The target is a nucleotidase from Candidatus Terrybacteria.

Target sequence: MQNSRILGLDLDGTLADHTFAKIAIARELGYTLSPPQTASAILRHIMQPEHYRTLQKRLYHDFAPHSPKTVGAEEALDELRVRGWDFLVISRRGGEDSQDLARQWVVQEYAGMIPSEQVFFVEEDAAKNTVAKEHGVLGYVDDQQEVLNYLASVKYRLLFDPFENFLTKTPPHIFLMHAWRELPQLLAPFE

Starting binder: SQIELYEMLDELVQNATIEEVRALVKQAGEDGDPKLHRYLKNALFFVKKRDRRENGLDDSGLDDN

Predicted structure:
Amino acid sequence: MQNSRILGLDLDGTLADHTFAKIAIARELGYTLSPPQTASAILRHIMQPEHYRTLQKRLYHDFAPHSPKTVGAEEALDELRVRGWDFLVISRRGGEDSQDLARQWVVQEYAGMIPSEQVFFVEEDAAKNTVAKEHGVLGYVDDQQEVLNYLASVKYRLLFDPFENFLTKTPPHIFLMHAWRELPQLLAPFE
Amino acid sequence: SQIELYEMLDELVQNATIEEVRALVKQAGEDGDPKLHRYLKNALFFVKKRDRRENGLDDSGLDDN
């Protein structure tokens, strides 16, 4: 990439809306979730660890290929693309089969904006910073603050919080984003 | 609202037949509502999977739309 405006993107819960799938799978496991409770930072503390592992396995192998794009994401990325931004995905999905499904989903759903060679998988959240640094990532969007804390090389870290679960913005380098439509304006001062 | 959409989809997966959800998918497409159309297709996948389990069919391989 010969572009200084590079946005890194988490996949699951950020580009892909798994809210309904999580509600449905969790019900089969004996949990009744509200939509805000499906956020990964909350859900992993609601469910017993064994059930959470089962939910993740079912989600990533059986149901994630059927999840829609997150509302407003395509529109926000298209606006940014017109303004000279480029995009790459950094995802922690494990397992070659799950990674293949994820790559296919991104290419299909965000056609023309995110080619398959710009989709990266890491084994641990901390490795996201290595990828981001290597590619000169200027901004990064994720739905988990714990993940954003690892991205020390990234100047503009954005926490996607569509259900407004997180009341405070504490590190000065992390910006709350309640809807994708906010992102182009949030990035404008930094262009 | 988006929360109301998720709640409607959850009700459909619990209570609707495949044919009822197919009709909603078709209507959303005819109405030119691509967001609703896509979310209803997601729900249709779950309703089909529930139906296959209830009828004793293998639910591992027939999930394309």

All structures and binding effects described here come from computer prediction, not from measurement.

## Positions 6, 38, 43 and 45

What does Tyr6Phe/Arg38Pro/Ala43Val/Phe45Leu do to the starting binder, the first baseline?

Predicted affinity falls sharply, and no reliable pose emerges. Beforehand, Tyr6 in the binder's first helix hydrogen-bonds to target Asp17, while Arg38, Ala43 and Phe45 in its third helix meet target Glu109, Phe20 and Phe63, respectively. Losing the hydroxyl, losing a salt bridge and putting proline in a helix are all plausible causes.

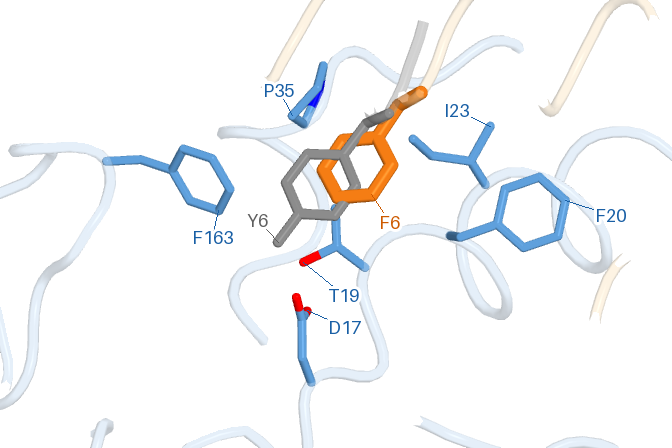
Tyr6Phe near target Asp17, Thr19 and Phe163, with the old side chain gray, the new one orange and target residues blue. The close-ups each come from a single predicted structure, whose polar contacts are dashed; only those that persist from model to model count as bonds in the text.

## Position 2

How does Gln2Asn, early in the first helix, fare?

It is predicted to weaken binding. Glutamine grazes target Asp17 and Val71, while the shorter asparagine grazes only Val71. Binder Asp10 and Ala43 also lose packing, though such faint contacts at position 2 hardly explain the result.

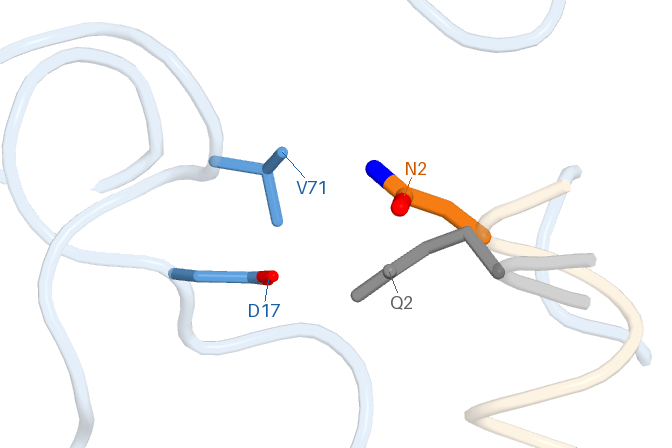
Gln2Asn beside target Asp17 and Val71.

## Positions 9, 10 and 39

What follows from Leu9Gln/Asp10Ala/Tyr39Phe?

The modelled interaction gets much weaker, and the pose shifts. In the first helix, Gln9 still meets target Phe20, but Ala10 cannot keep the salt bridge to target Arg27. In the third, Phe39 lacks the hydroxyl for bonding to target Asp17. These polar links may hold the helices in register.

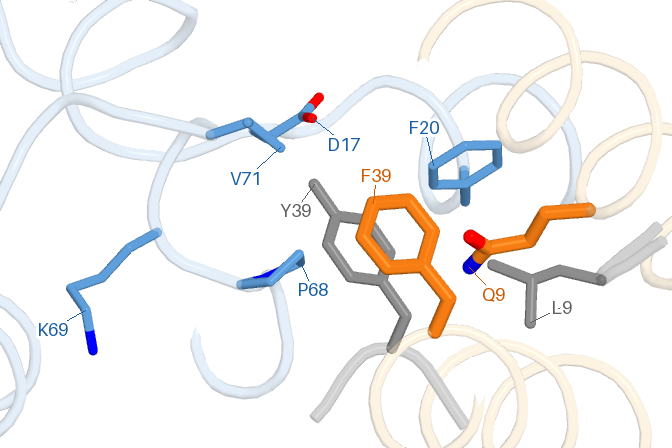
Tyr39Phe and Leu9Gln with target Asp17, Phe20 and Val71.

## Position 10

What about Asp10Phe alone?

This mutant scores far below the baseline and has no dependable pose. Aspartate lies against target Ile23 and pairs with Arg27, so a bulky, uncharged ring probably suits neither the space nor the neighboring charge.

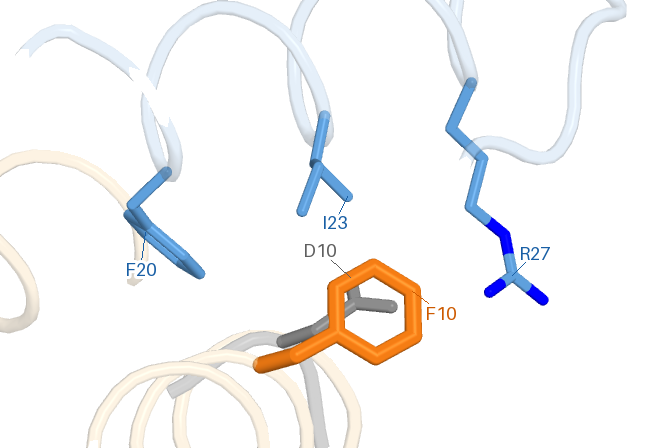
Asp10Phe near target Phe20, Ile23 and Arg27.

## Position 63

Does Asp63His, in the binder's tail loop, make a difference?

Predicted affinity is essentially unchanged, and the baseline stays. Neither side chain makes lasting contact with the target.

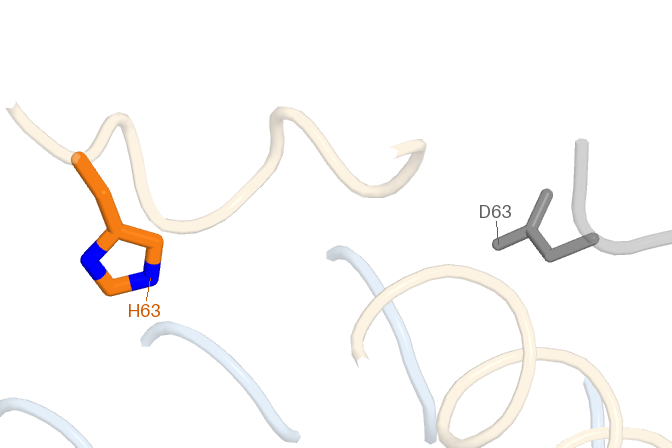
Asp63His, with the old binder laid onto the new pose and no target residue close enough to draw.

## Positions 9, 34 and 49

How does Leu9Met/Pro34Glu/Lys49Val compare?

Predicted affinity rises, making this the baseline. Met9 takes over leucine's contact with target Phe20. In the third helix, position 34 stays off the interface, and Val49 only brushes target Phe63, where lysine rested. Binder Asp10 gains contact with Phe20 as Ala43 loses it, and Asn42 bonds to the backbone of target His66. Flexible methionine may fit the Phe20 ring well, but its contribution is not isolated.

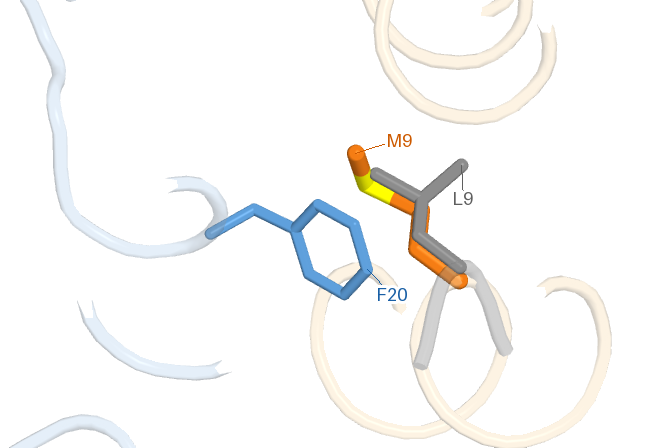
Leu9Met against target Phe20.

## Positions 39, 42 and 63

What is the effect of Tyr39His/Asn42Leu/Asp63Trp?

It is predicted to weaken binding greatly. His39 keeps target Pro68 but loses Asp17 and Val71. In the third helix, Leu42 trades a backbone hydrogen bond for packing against target Phe20 and His66, and the tail's Trp63 now bonds to His66. Histidine's shorter reach, which leaves Asp17 without this partner, may outweigh the new contacts.

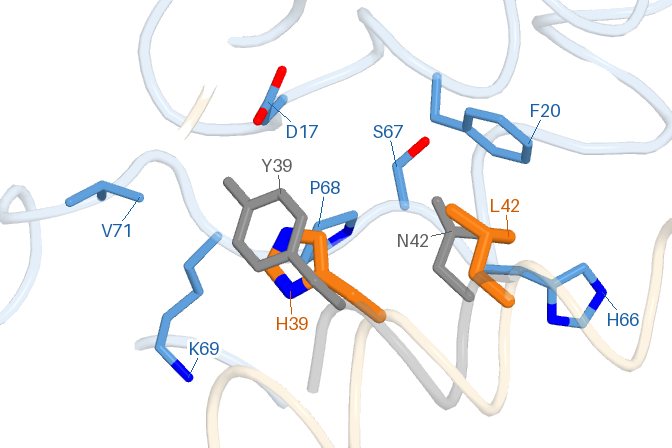
Asn42Leu and Tyr39His with target Asp17, Phe20, His66 and Pro68.

## Positions 6, 14, 39 and 46

Where does Tyr6Phe/Gln14Arg/Tyr39Ile/Phe46Tyr lead?

The mutant scores far below the baseline and docks differently. Positions 6 and 39 both lose their hydrogen bonds to target Asp17. Tyr46, in the third helix, leaves target Ala24 and Phe63 for the site Tyr6 occupied, suggesting that this site attracts a tyrosine. Arg14, in the first helix, puts a positive charge near target Arg27, where glutamine packed.

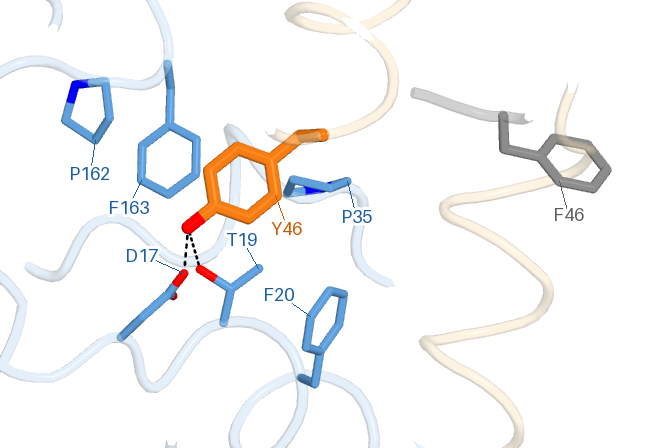
Phe46Tyr near target Asp17, Thr19 and Phe163, with the old binder laid onto the new pose.

## Positions 13, 42 and 45

What happens with Val13Tyr/Asn42Thr/Phe45Leu?

Predicted affinity falls steeply. Tyr13, in the first helix, keeps valine's contact with target Phe20 and adds a hydrogen bond to Glu28. However, Thr42 loses the bond to the target's His66 backbone and scarcely reaches Pro68, while Leu45 loses target Phe63. Thinner packing along the third helix may be responsible.

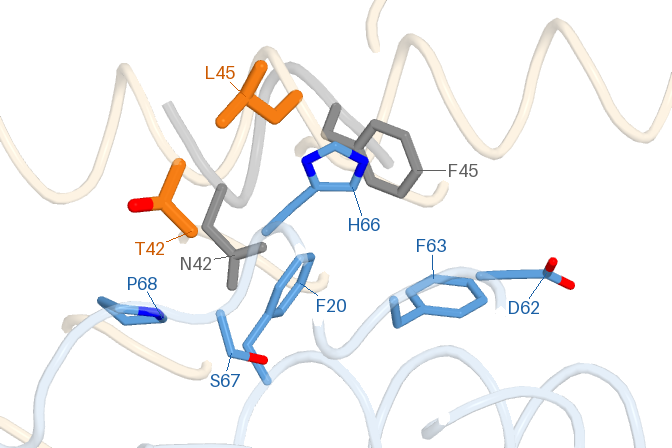
Asn42Thr and Phe45Leu facing target Phe63, His66 and Pro68.

## Position 9

How much does Met9Val matter?

The modelled interaction gets much weaker. Both residues touch target Phe20, so the contacts alone do not explain it. Valine is shorter and less suited to helices than methionine or leucine, and may fit the ring less snugly.

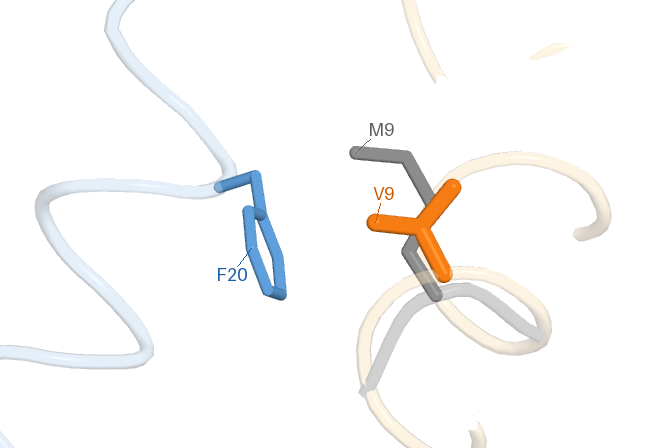
Met9Val next to target Phe20.

## Position 42

What does Asn42Leu do by itself?

It is predicted to strengthen binding and is carried forward. Asparagine's bond to the target's His66 backbone and its Pro68 contact give way to packing against Phe20 and His66. Nonpolar contact with these rings apparently outweighs the hydrogen bond. The earlier decline with Tyr39His/Asn42Leu/Asp63Trp therefore points to leucine's companions.

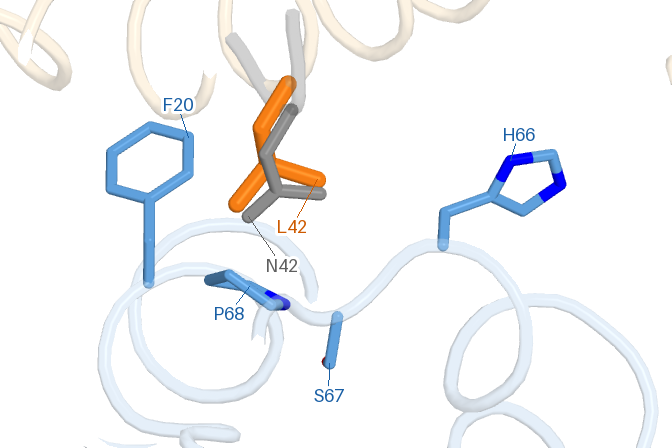
Asn42Leu among target Phe20, His66 and Pro68.

## Positions 3, 7 and 39

How does Ile3Thr/Glu7Tyr/Tyr39Phe turn out?

Predicted affinity falls a long way. In the first helix, Thr3 largely gives up isoleucine's hold on target Pro35 and Phe163, although Tyr7 settles against Pro35, which glutamate only skimmed. Phe39 loses target Val71 and the hydrogen bond to Asp17. Either the lost nonpolar bulk or the missing hydroxyl could be to blame.

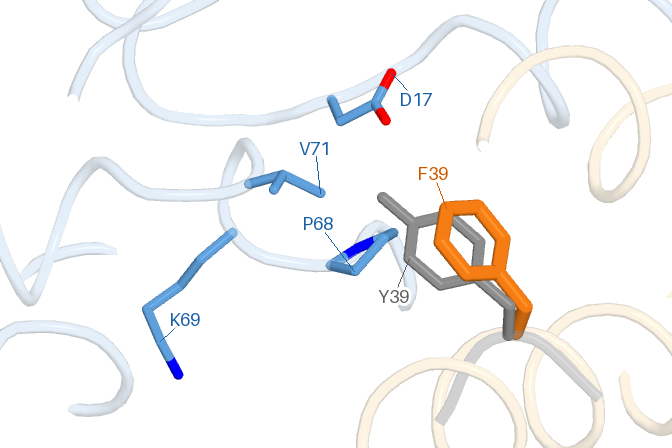
Tyr39Phe near target Asp17, Pro68 and Val71.

## Positions 7, 45, 49 and 63

What comes of Glu7Tyr/Phe45Tyr/Val49Lys/Asp63Trp?

This mutant scores above the baseline and replaces it. Tyr7 lies against target Pro35, and Tyr45 keeps target Phe63 while releasing His66. The binder's previously unengaged position 63, now tryptophan, covers both those rings. Restored Lys49 reaches further than valine, taking over from binder Arg53 in a salt bridge with target Glu28, despite nearby target Arg58. Added aromatic packing may help, but no single mutation can be credited.

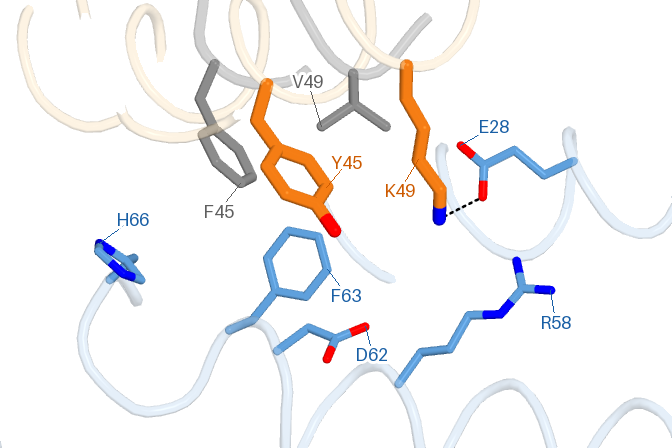
Phe45Tyr and Val49Lys with target Glu28, Arg58, Phe63 and His66.

## Positions 9, 13 and 49

What is the result of Met9Ala/Val13Gly/Lys49Arg?

The combination is predicted to weaken binding severely. Arg49 preserves the salt bridge to target Glu28. Ala9 still touches target Phe20, but Gly13 no longer does. Less cover for that ring, along with glycine's tendency to loosen helices, is the likelier cause.

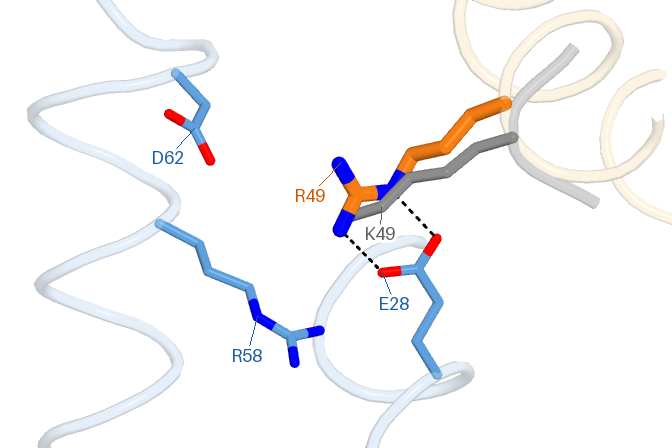
Lys49Arg near target Glu28 and Arg58.

## Positions 10, 38, 42 and 45

How does the binder respond to Asp10Glu/Arg38Leu/Leu42Pro/Tyr45Phe?

The modelled interaction gets far weaker. Glu10 retains the pairing with target Arg27, and Phe45 regains target His66. Leu38, however, forfeits the salt bridge to target Glu109, while Pro42 leaves target His66 and Pro68 and may distort the third helix. These last two mutations are the main suspects.

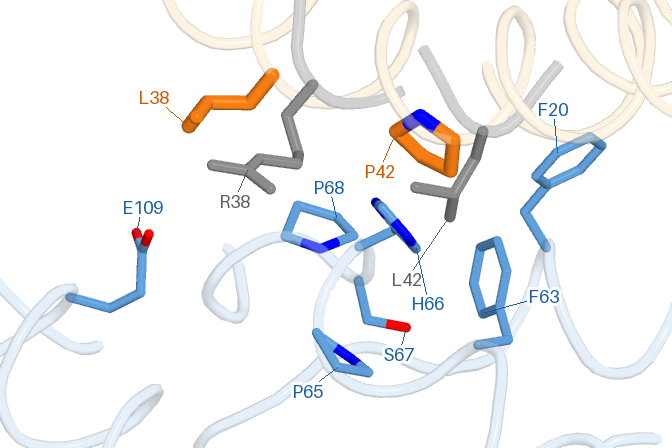
Arg38Leu and Leu42Pro with target Phe20, His66, Pro68 and Glu109.

## Position 38

What does Arg38Lys change?

Predicted affinity holds about level, and the baseline keeps arginine. Lysine maintains the salt bridge to target Glu109 and the packing against Ser67 and Pro68, adding His66. Either long, positive side chain seems to serve.

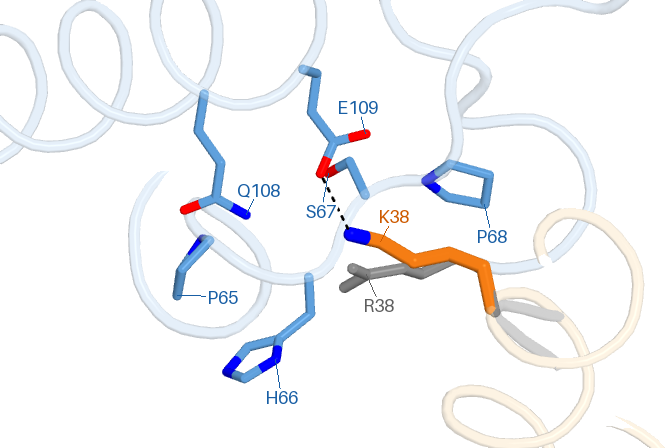
Arg38Lys beside target Ser67, Pro68 and Glu109.

## The resulting binder

Which design comes out on top?

It is the one carrying Glu7Tyr/Leu9Met/Pro34Glu/Asn42Leu/Phe45Tyr/Asp63Trp, with position 49 back to lysine. Its predicted affinity is far above that of the starting binder, and its interface is modelled with confidence.

Final sequence: SQIELYYMMDELVQNATIEEVRALVKQAGEDGDEKLHRYLKLALYFVKKRDRRENGLDDSGLWDN

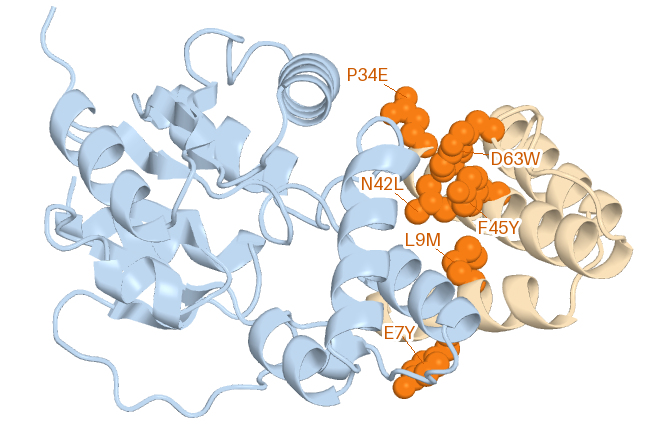
The final complex, with the target pale blue, the binder pale orange and side chains that differ from the start as orange spheres.

## What the target wants

What do the predictions favor?

They favor nonpolar cover for target Phe20, supplied by binder Met9, Val13, Leu42, Ala43 and Phe46. Single mutations support methionine over valine at 9 and leucine over asparagine at 42. Binder Ile3 and Tyr7 rest on target Pro35, and aromatic residues at 45, 46 and 63 meet target Phe63, though their individual contributions are untested.

Around this packing, the predictions favor matched polar partners: Gln2, Tyr6 and Tyr39 for target Asp17, an acid at 10 for target Arg27, arginine or lysine at 38 for target Glu109, and possibly lysine at 49 for target Glu28.

They argue against shortening Gln2, placing a bulky ring at 10 or shrinking the side chains around target Phe20. Every mutant that replaces Tyr6 or Tyr39, or puts proline at 38 or 42, also scores far below its baseline, although each carries other mutations too.